Interviewer: The target is a plant Ptta/En/Spm transposase from Rosoideae incertae sedis, possibly a single domain of it: MDSEEENHATEDDLPSDEKKGRGPTLMSDIIHGRSKGARMEVTYNKKGQPIGLGGKRLATFIGVMARTTIPITYETWPAVKNSLKEMIWSMVQKSFIVDPRSKKDVLSSAGRKWKSFKSTLTTKYILKYKDRRSLLKKKPEEYEFITQPEWEAFVKSRLTPEFLEIHEDHSRRRALNEYDHRMSRKGYANLEEELVSRFLV

The starting nanobody, numbered sequentially like the target, is: QVQLVESGGGLVQAGGTLKLSCAASGSTSGIVFMAWYRQAPGKQRELVASINIAGRIDYADSVKGRFTISKDNAENTLYLRMNSLKPEDTAVYYCKAEAFEDDGIEDYWGQGTQVTVSS

Structure prediction before any mutation:
């Protein structure tokens, strides 16, 4: 058994054999393109939204940049240091050919993805285990870029009585919204607006 | 793709110092996270120290104050300076990089370098 090979064989290296690329040219071409810093061009629709393969990869990259660059301990996106937001924009420009006028949209997307990431951490890794606090001490292995002090602070903020009370109320109102939707669409729309305003970002 | 080559391991007496290097080559512009891991005989691989793209550093509790991670971005080389080495630091040390590739993040590992600390 080759433990180093199995450690590198995360199934991500499998496709090199799937095409008749018999020489090292395929690997060389990939390496040279990436080493040269070849940037992926982004195409936009009439509304200025990224589309196609470039748009899809950009969206994924923005999510990666948001969660790896911005500490989860910031309470809100506006509170995040501008230097970190500029770093995200800089890395986007380094990897993609983007319209410079799209900076605001890119950073807005980063903020939404960062907030979504924090929500996922809360529901999947914290509240699911709120009654087994010892399981919360170690940060999730999946997100190793989160520092241990960062994780501890985040967990603490999500387990305050104030946060838990707001979360329980939000969950109860969501259940009522599903019930009201079955009974009346008008009631659903009004209740949804109230819940959104009640649970501010 | 990213290739990682570790060096600097060896045999050292307790209390000694070693400096590990991990040279990254290939498509390195997409690297967003680098780390040192170690695996002692009969144990699972564990994180020792890491640095993310924003420069935030994390250390395992067992090495805090003794080990220092740093990265030379111009040379694409990750370092681990290990001071006050203990026999329990004996392990194969691995370099890891996470890099954005096409549609996601891919993990890359070096082959490892042995560190042996004698009492």

Designer: All structures and binding effects here are computed, not measured, and may be mistaken.

Interviewer: What do S27P in CDR1 and I53F in CDR2 do?

Designer: They are predicted to diminish binding sharply, leaving no reliable pose. The binder's S27 has no lasting contact, while I53 rests against target M91. Phenylalanine may crowd that spot, or proline may distort CDR1.

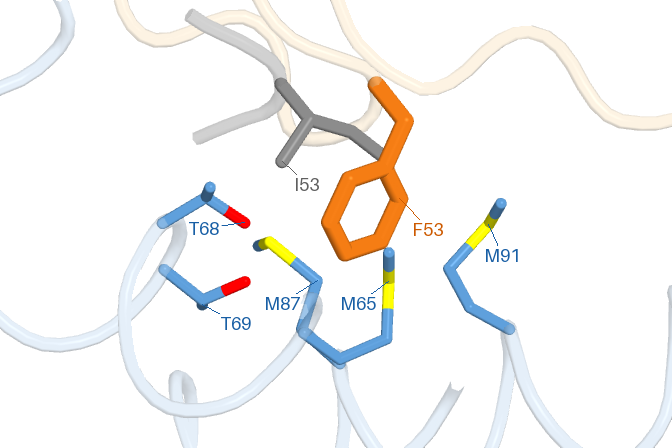
I53F near target T68, T69 and M91, with the old side chain gray, the new one orange and target residues blue. Only one of the repeated predictions is pictured each time, with dashes for its possible hydrogen bonds; the discussion ignores those that don't recur across predictions.

Interviewer: And R56E in CDR2 with G104Y in CDR3?

Designer: That is a far poorer predicted binder, with no dependable placement. The binder's R56 hydrogen-bonds to the backbone of target T68 and T69, lies against P71 and forms a salt bridge with E150, which glutamate could repel. Tyrosine also adds bulk where glycine only grazes target T60.

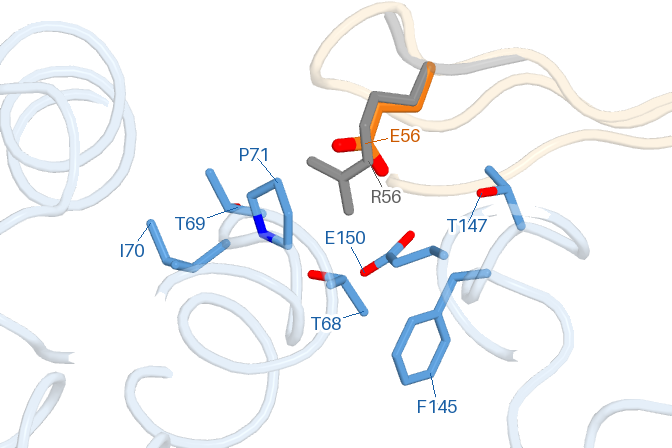
R56E, overlaid near target T69, P71 and E150.

Interviewer: What about A54G in CDR2 and D102Y in CDR3?

Designer: The pair is predicted to boost binding, and this design becomes the parent. Tyrosine gives up aspartate's salt bridge with target R57 but still hydrogen-bonds and packs there. Glycine loosens alanine's contact with target T69. The pose shifts, bringing binder I53 against T69 and binder N52 against target F145, so the gain may come from a better overall seating.

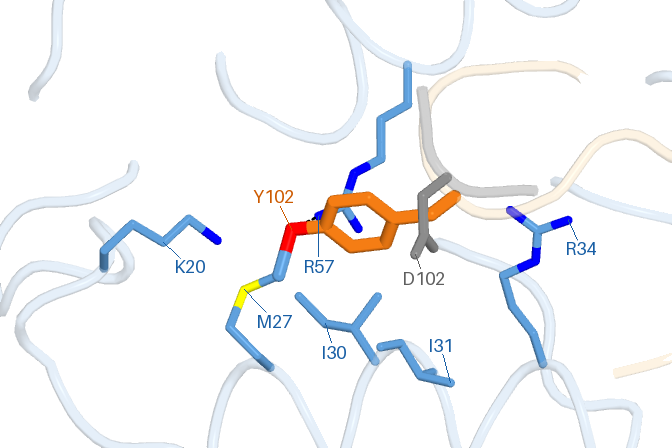
D102Y, overlaid near target M27, I31 and R57.

Interviewer: How do I53S and, in CDR3, F100H fare?

Designer: They make a much poorer predicted binder whose pose is uncertain. In the parent, I53 packs against target T68, T69 and M91, and F100 covers target T60, F61 and V64. Smaller, more polar side chains probably serve these largely hydrophobic helical surfaces badly.

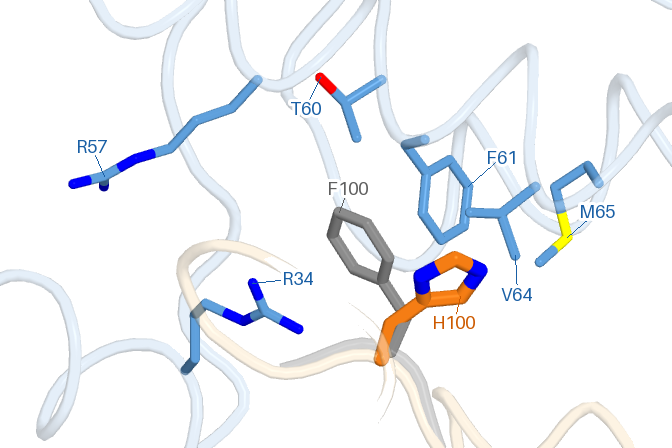
F100H, overlaid near target T60, F61 and V64.

Interviewer: And F100Q with Y102E?

Designer: These are predicted to diminish binding greatly, and no convincing pose emerges. Glutamate could in principle pair with target R57, but both binder rings are gone, the one against R57 and the one over F61 and V64. Charge may not make up for that lost packing.

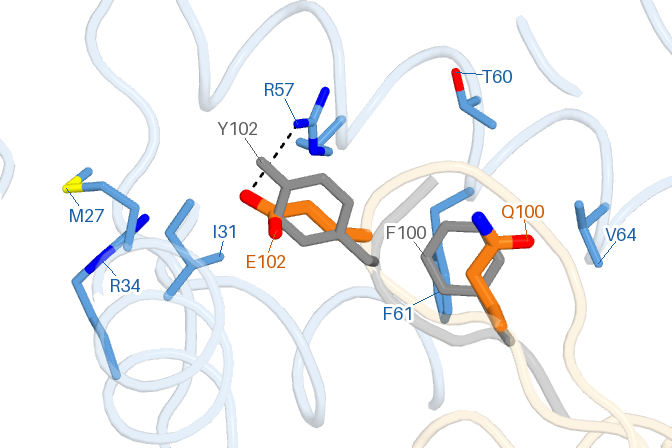
Y102E and F100Q near target R57, F61 and V64.

Interviewer: What happens with Y102H and D103T, both in CDR3?

Designer: The design is a far poorer predicted binder, without a trustworthy pose. Both parent residues hold target R57, Y102 by packing and a hydrogen bond, D103 by a salt bridge. Threonine removes the charge and histidine shortens the reach, perhaps loosening that hold.

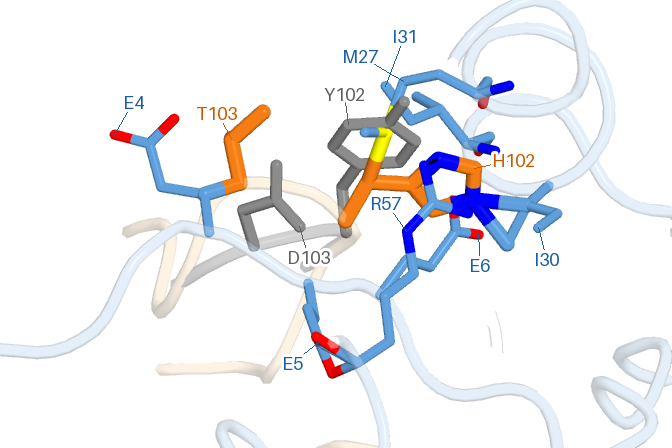
Y102H and D103T near target M27 and R57.

Interviewer: Take I53R and D58V, both in CDR2.

Designer: They are predicted to diminish binding steeply, with no clear placement. Arginine brings charge to isoleucine's site by target M91. Valine cannot reproduce binder D58's salt bridge with target K139 or its hydrogen bond to the backbone of Q148. Either could be responsible.

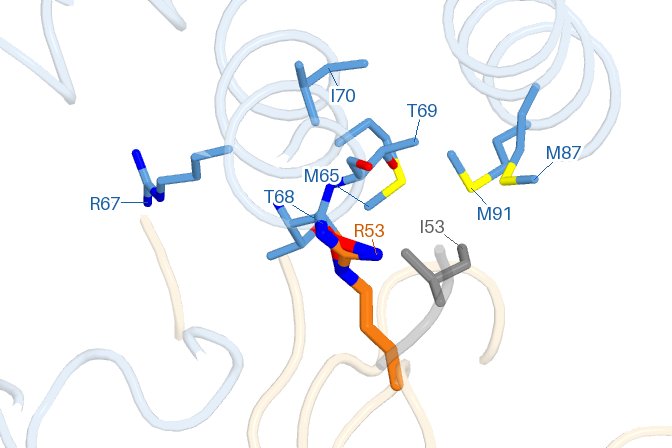
I53R near target T68, T69 and M91.

Interviewer: What of S29D in CDR1 and E98L in CDR3?

Designer: This is a far better predicted binder and the new parent. Binder E98 sits close to target E144, and leucine, which only brushes E144, plausibly relieves that repulsion. Serine skims target M91 and S95, whereas aspartate skims R34, M91 and K94, where negative charge may be welcome. Their shares of the gain cannot be separated.

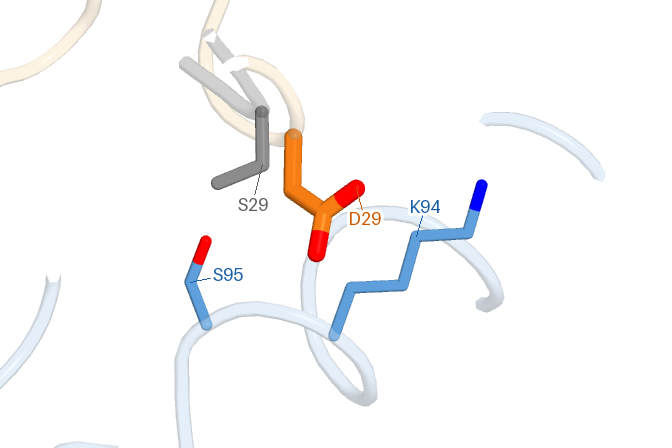
S29D near target K94 and S95.

Interviewer: How about G54F with F100Y?

Designer: Together they are predicted to diminish binding heavily. Phenylalanine presses on target T69, which glycine hardly reaches, and the pose shifts, taking binder I53 off target T68. Tyrosine keeps target F61 and V64 but loses T60 and a backbone hydrogen bond to R34. The added bulk may unseat the binder.

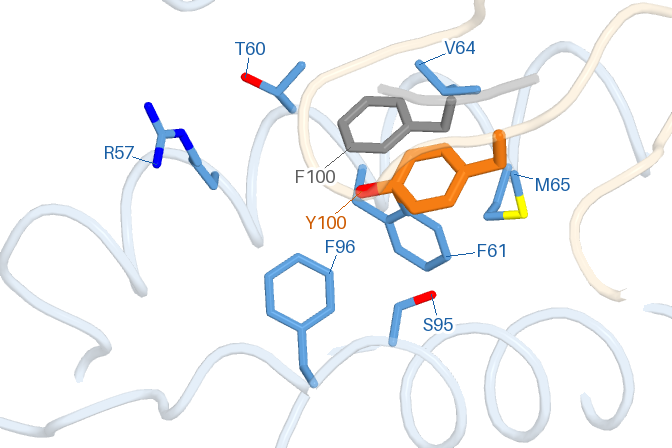
F100Y near target T60, F61 and V64.

Interviewer: And D29K with V32E, both in CDR1?

Designer: The result is a much poorer predicted binder. Lysine loses aspartate's faint contacts, and glutamate trades valine's packing on target M65 and T68 for M91. As the pose moves, binder I53 leaves M91 and binder F100 leaves target T60. Charge at 32 probably suits this greasy surface poorly, and lysine may be repelled by target R34 and K94.

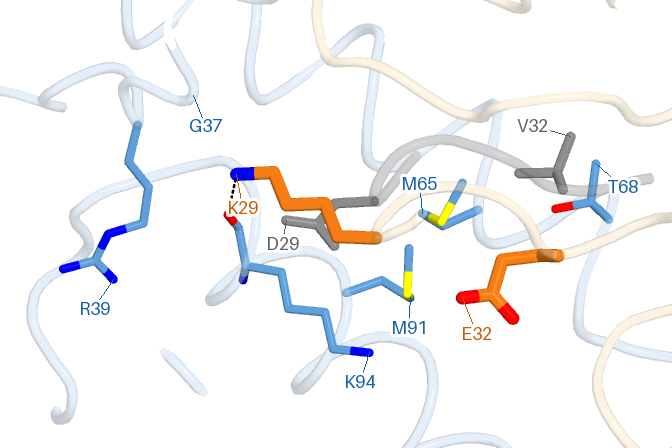
V32E and D29K near target M65, T68, M91 and K94.

Interviewer: What do R56I and Y102Q give?

Designer: They are predicted to diminish binding by a wide margin. Isoleucine keeps target P71 but loses arginine's bonds to E150 and the T69 backbone. Glutamine keeps target R57 but not tyrosine's contact with M27. Binder N52 and D58 also lose their bonds to target F145 and K139, suggesting that CDR2 loosens as a whole.

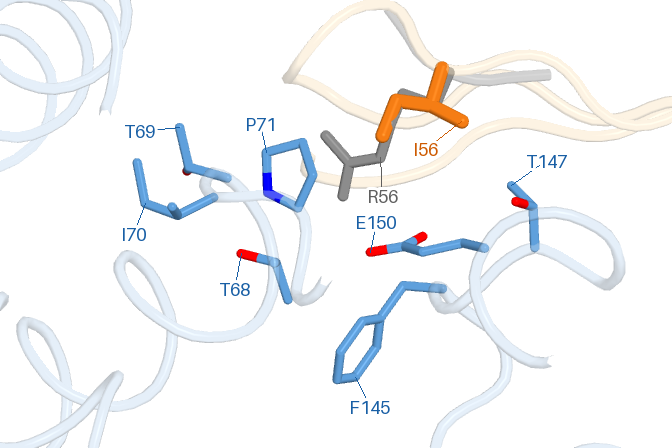
R56I near target T69, P71 and E150.

Interviewer: And F100Y combined with Y102Q?

Designer: Predicted binding is about unchanged, so the parent stays. Y100 still covers target T60, F61 and V64. Q102 leaves target M27 and scarcely meets R57, but binder D103 gains a salt bridge to R57, perhaps compensating. That points to G54F and R56I as the likelier causes of the earlier losses involving these replacements.

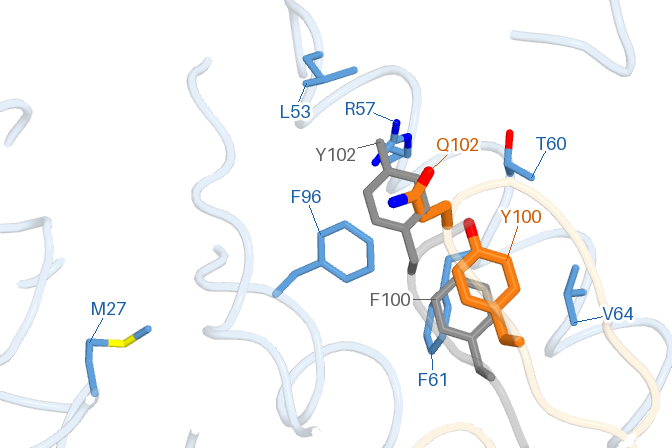
F100Y and Y102Q near target M27, R57, F61 and V64.

Interviewer: What about F33L in CDR1 with D58Y?

Designer: That makes a far poorer predicted binder, with no credible pose. Binder F33 lies against target E144 and F145, and leucine offers less surface. Tyrosine cannot supply binder D58's charge for target K139. Both changes may weaken the grip on the same target loop.

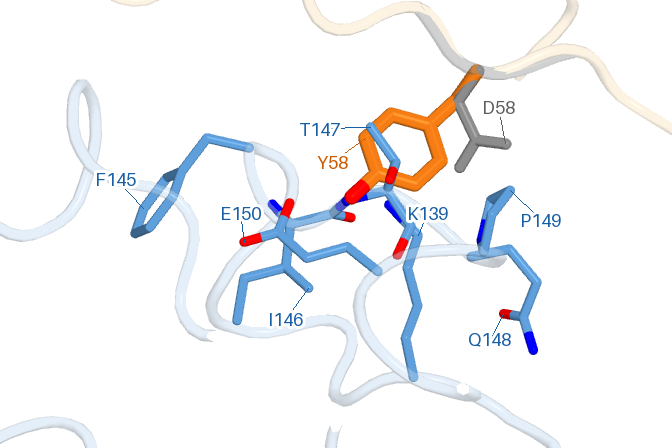
D58Y, overlaid near target K139, T147 and Q148.

Interviewer: How does V32L do alongside L98G?

Designer: The pair is predicted to diminish binding severely. Leucine at 32 keeps target M65 but loses T68, and glycine gives up the light touch on target E144. Binder F33 also leaves target F145, and binder I53 leaves T68. Removing the charge at 98 seems insufficient if the side chain goes too, though the larger residue at 32 could be the problem.

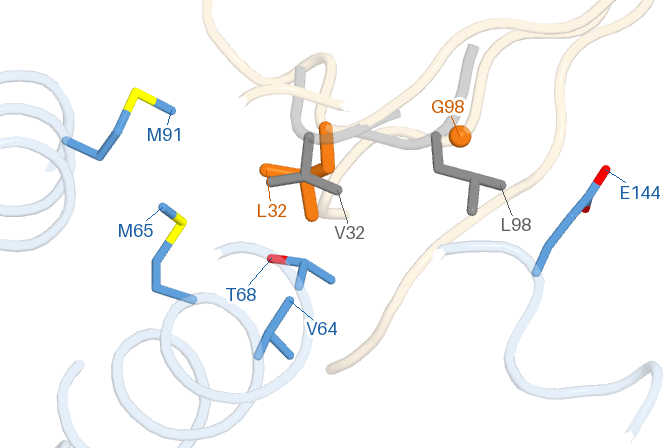
V32L and L98G near target M65, T68 and E144.

Interviewer: And G30L in CDR1 with I105L in CDR3?

Designer: These are predicted to boost binding, and both are carried forward. L30 lightly meets target F61 and S95, where glycine grazes R34. L105 packs against target V64 just as isoleucine does. The pose shifts and binder V32 leaves target M65, so the contacts do not readily explain the gain.

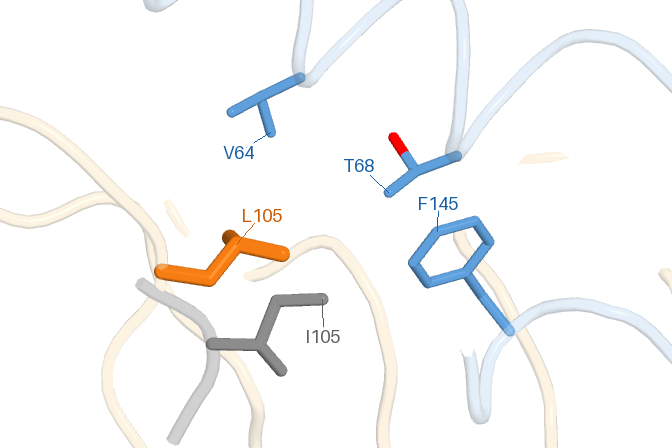
I105L near target V64, T68 and F145.

Interviewer: What comes of D58L with E106Q in CDR3?

Designer: It is a much poorer predicted binder. Leucine keeps target T147 but loses K139 and Q148, while glutamine drops glutamate's slight contact with target R22 and G23. The pose moves, and binder N52 loses its hydrogen bond to target F145. Aspartate's lost polar bonds are a likely cause, though the replacements are not separated.

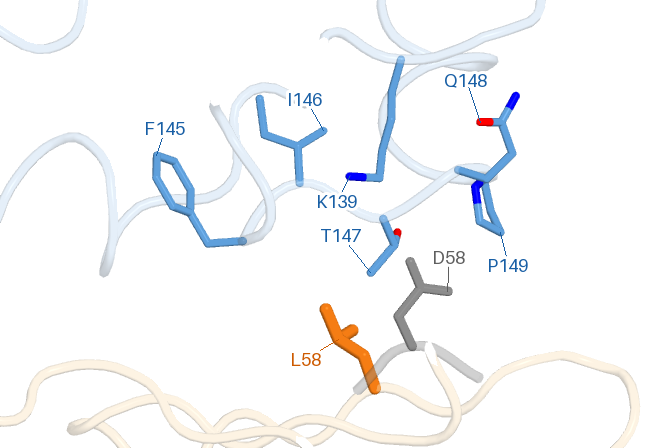
D58L near target K139, T147 and Q148.

Interviewer: Which design comes out best overall?

Designer: The one carrying S29D, G30L, A54G, E98L, D102Y and I105L. It is a far better predicted binder than the start, with a confidently modelled interface: QVQLVESGGGLVQAGGTLKLSCAASGSTDLIVFMAWYRQAPGKQRELVASINIGGRIDYADSVKGRFTISKDNAENTLYLRMNSLKPEDTAVYYCKALAFEYDGLEDYWGQGTQVTVSS

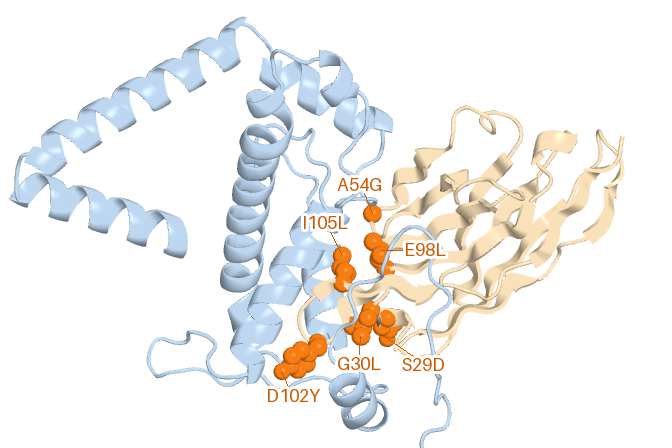
The final complex, with the target pale blue, the binder pale orange and side chains that differ from the start as orange spheres.

Interviewer: What does this target want from a binder?

Designer: The predictions favor hydrophobic side chains along its helices. Binder I53 covers target M65, T68, T69 and M91, with binder V32 beside it on T68. Phenylalanine, or possibly tyrosine, at 100 covers target T60, F61 and V64, and binder L105 adds to V64. Tyrosine at 102 suits target M27 and R57, although glutamine is tolerated in one pairing.

Elsewhere they favor matched polar groups: binder R56 for target E150 and the T69 backbone, binder D58 for target K139 and the Q148 backbone, and binder N52 for the F145 backbone. Binder Y37 and K96 bond to target E144, while binder F33 packs against E144 and F145.

They argue against an acid at 98, next to target E144, against polar or charged residues at 32 and 53, and against bulk at 54, losing the ring at 100, or removing the charges at 56 and 58. Because the replacements come in pairs, each of these preferences remains an inference.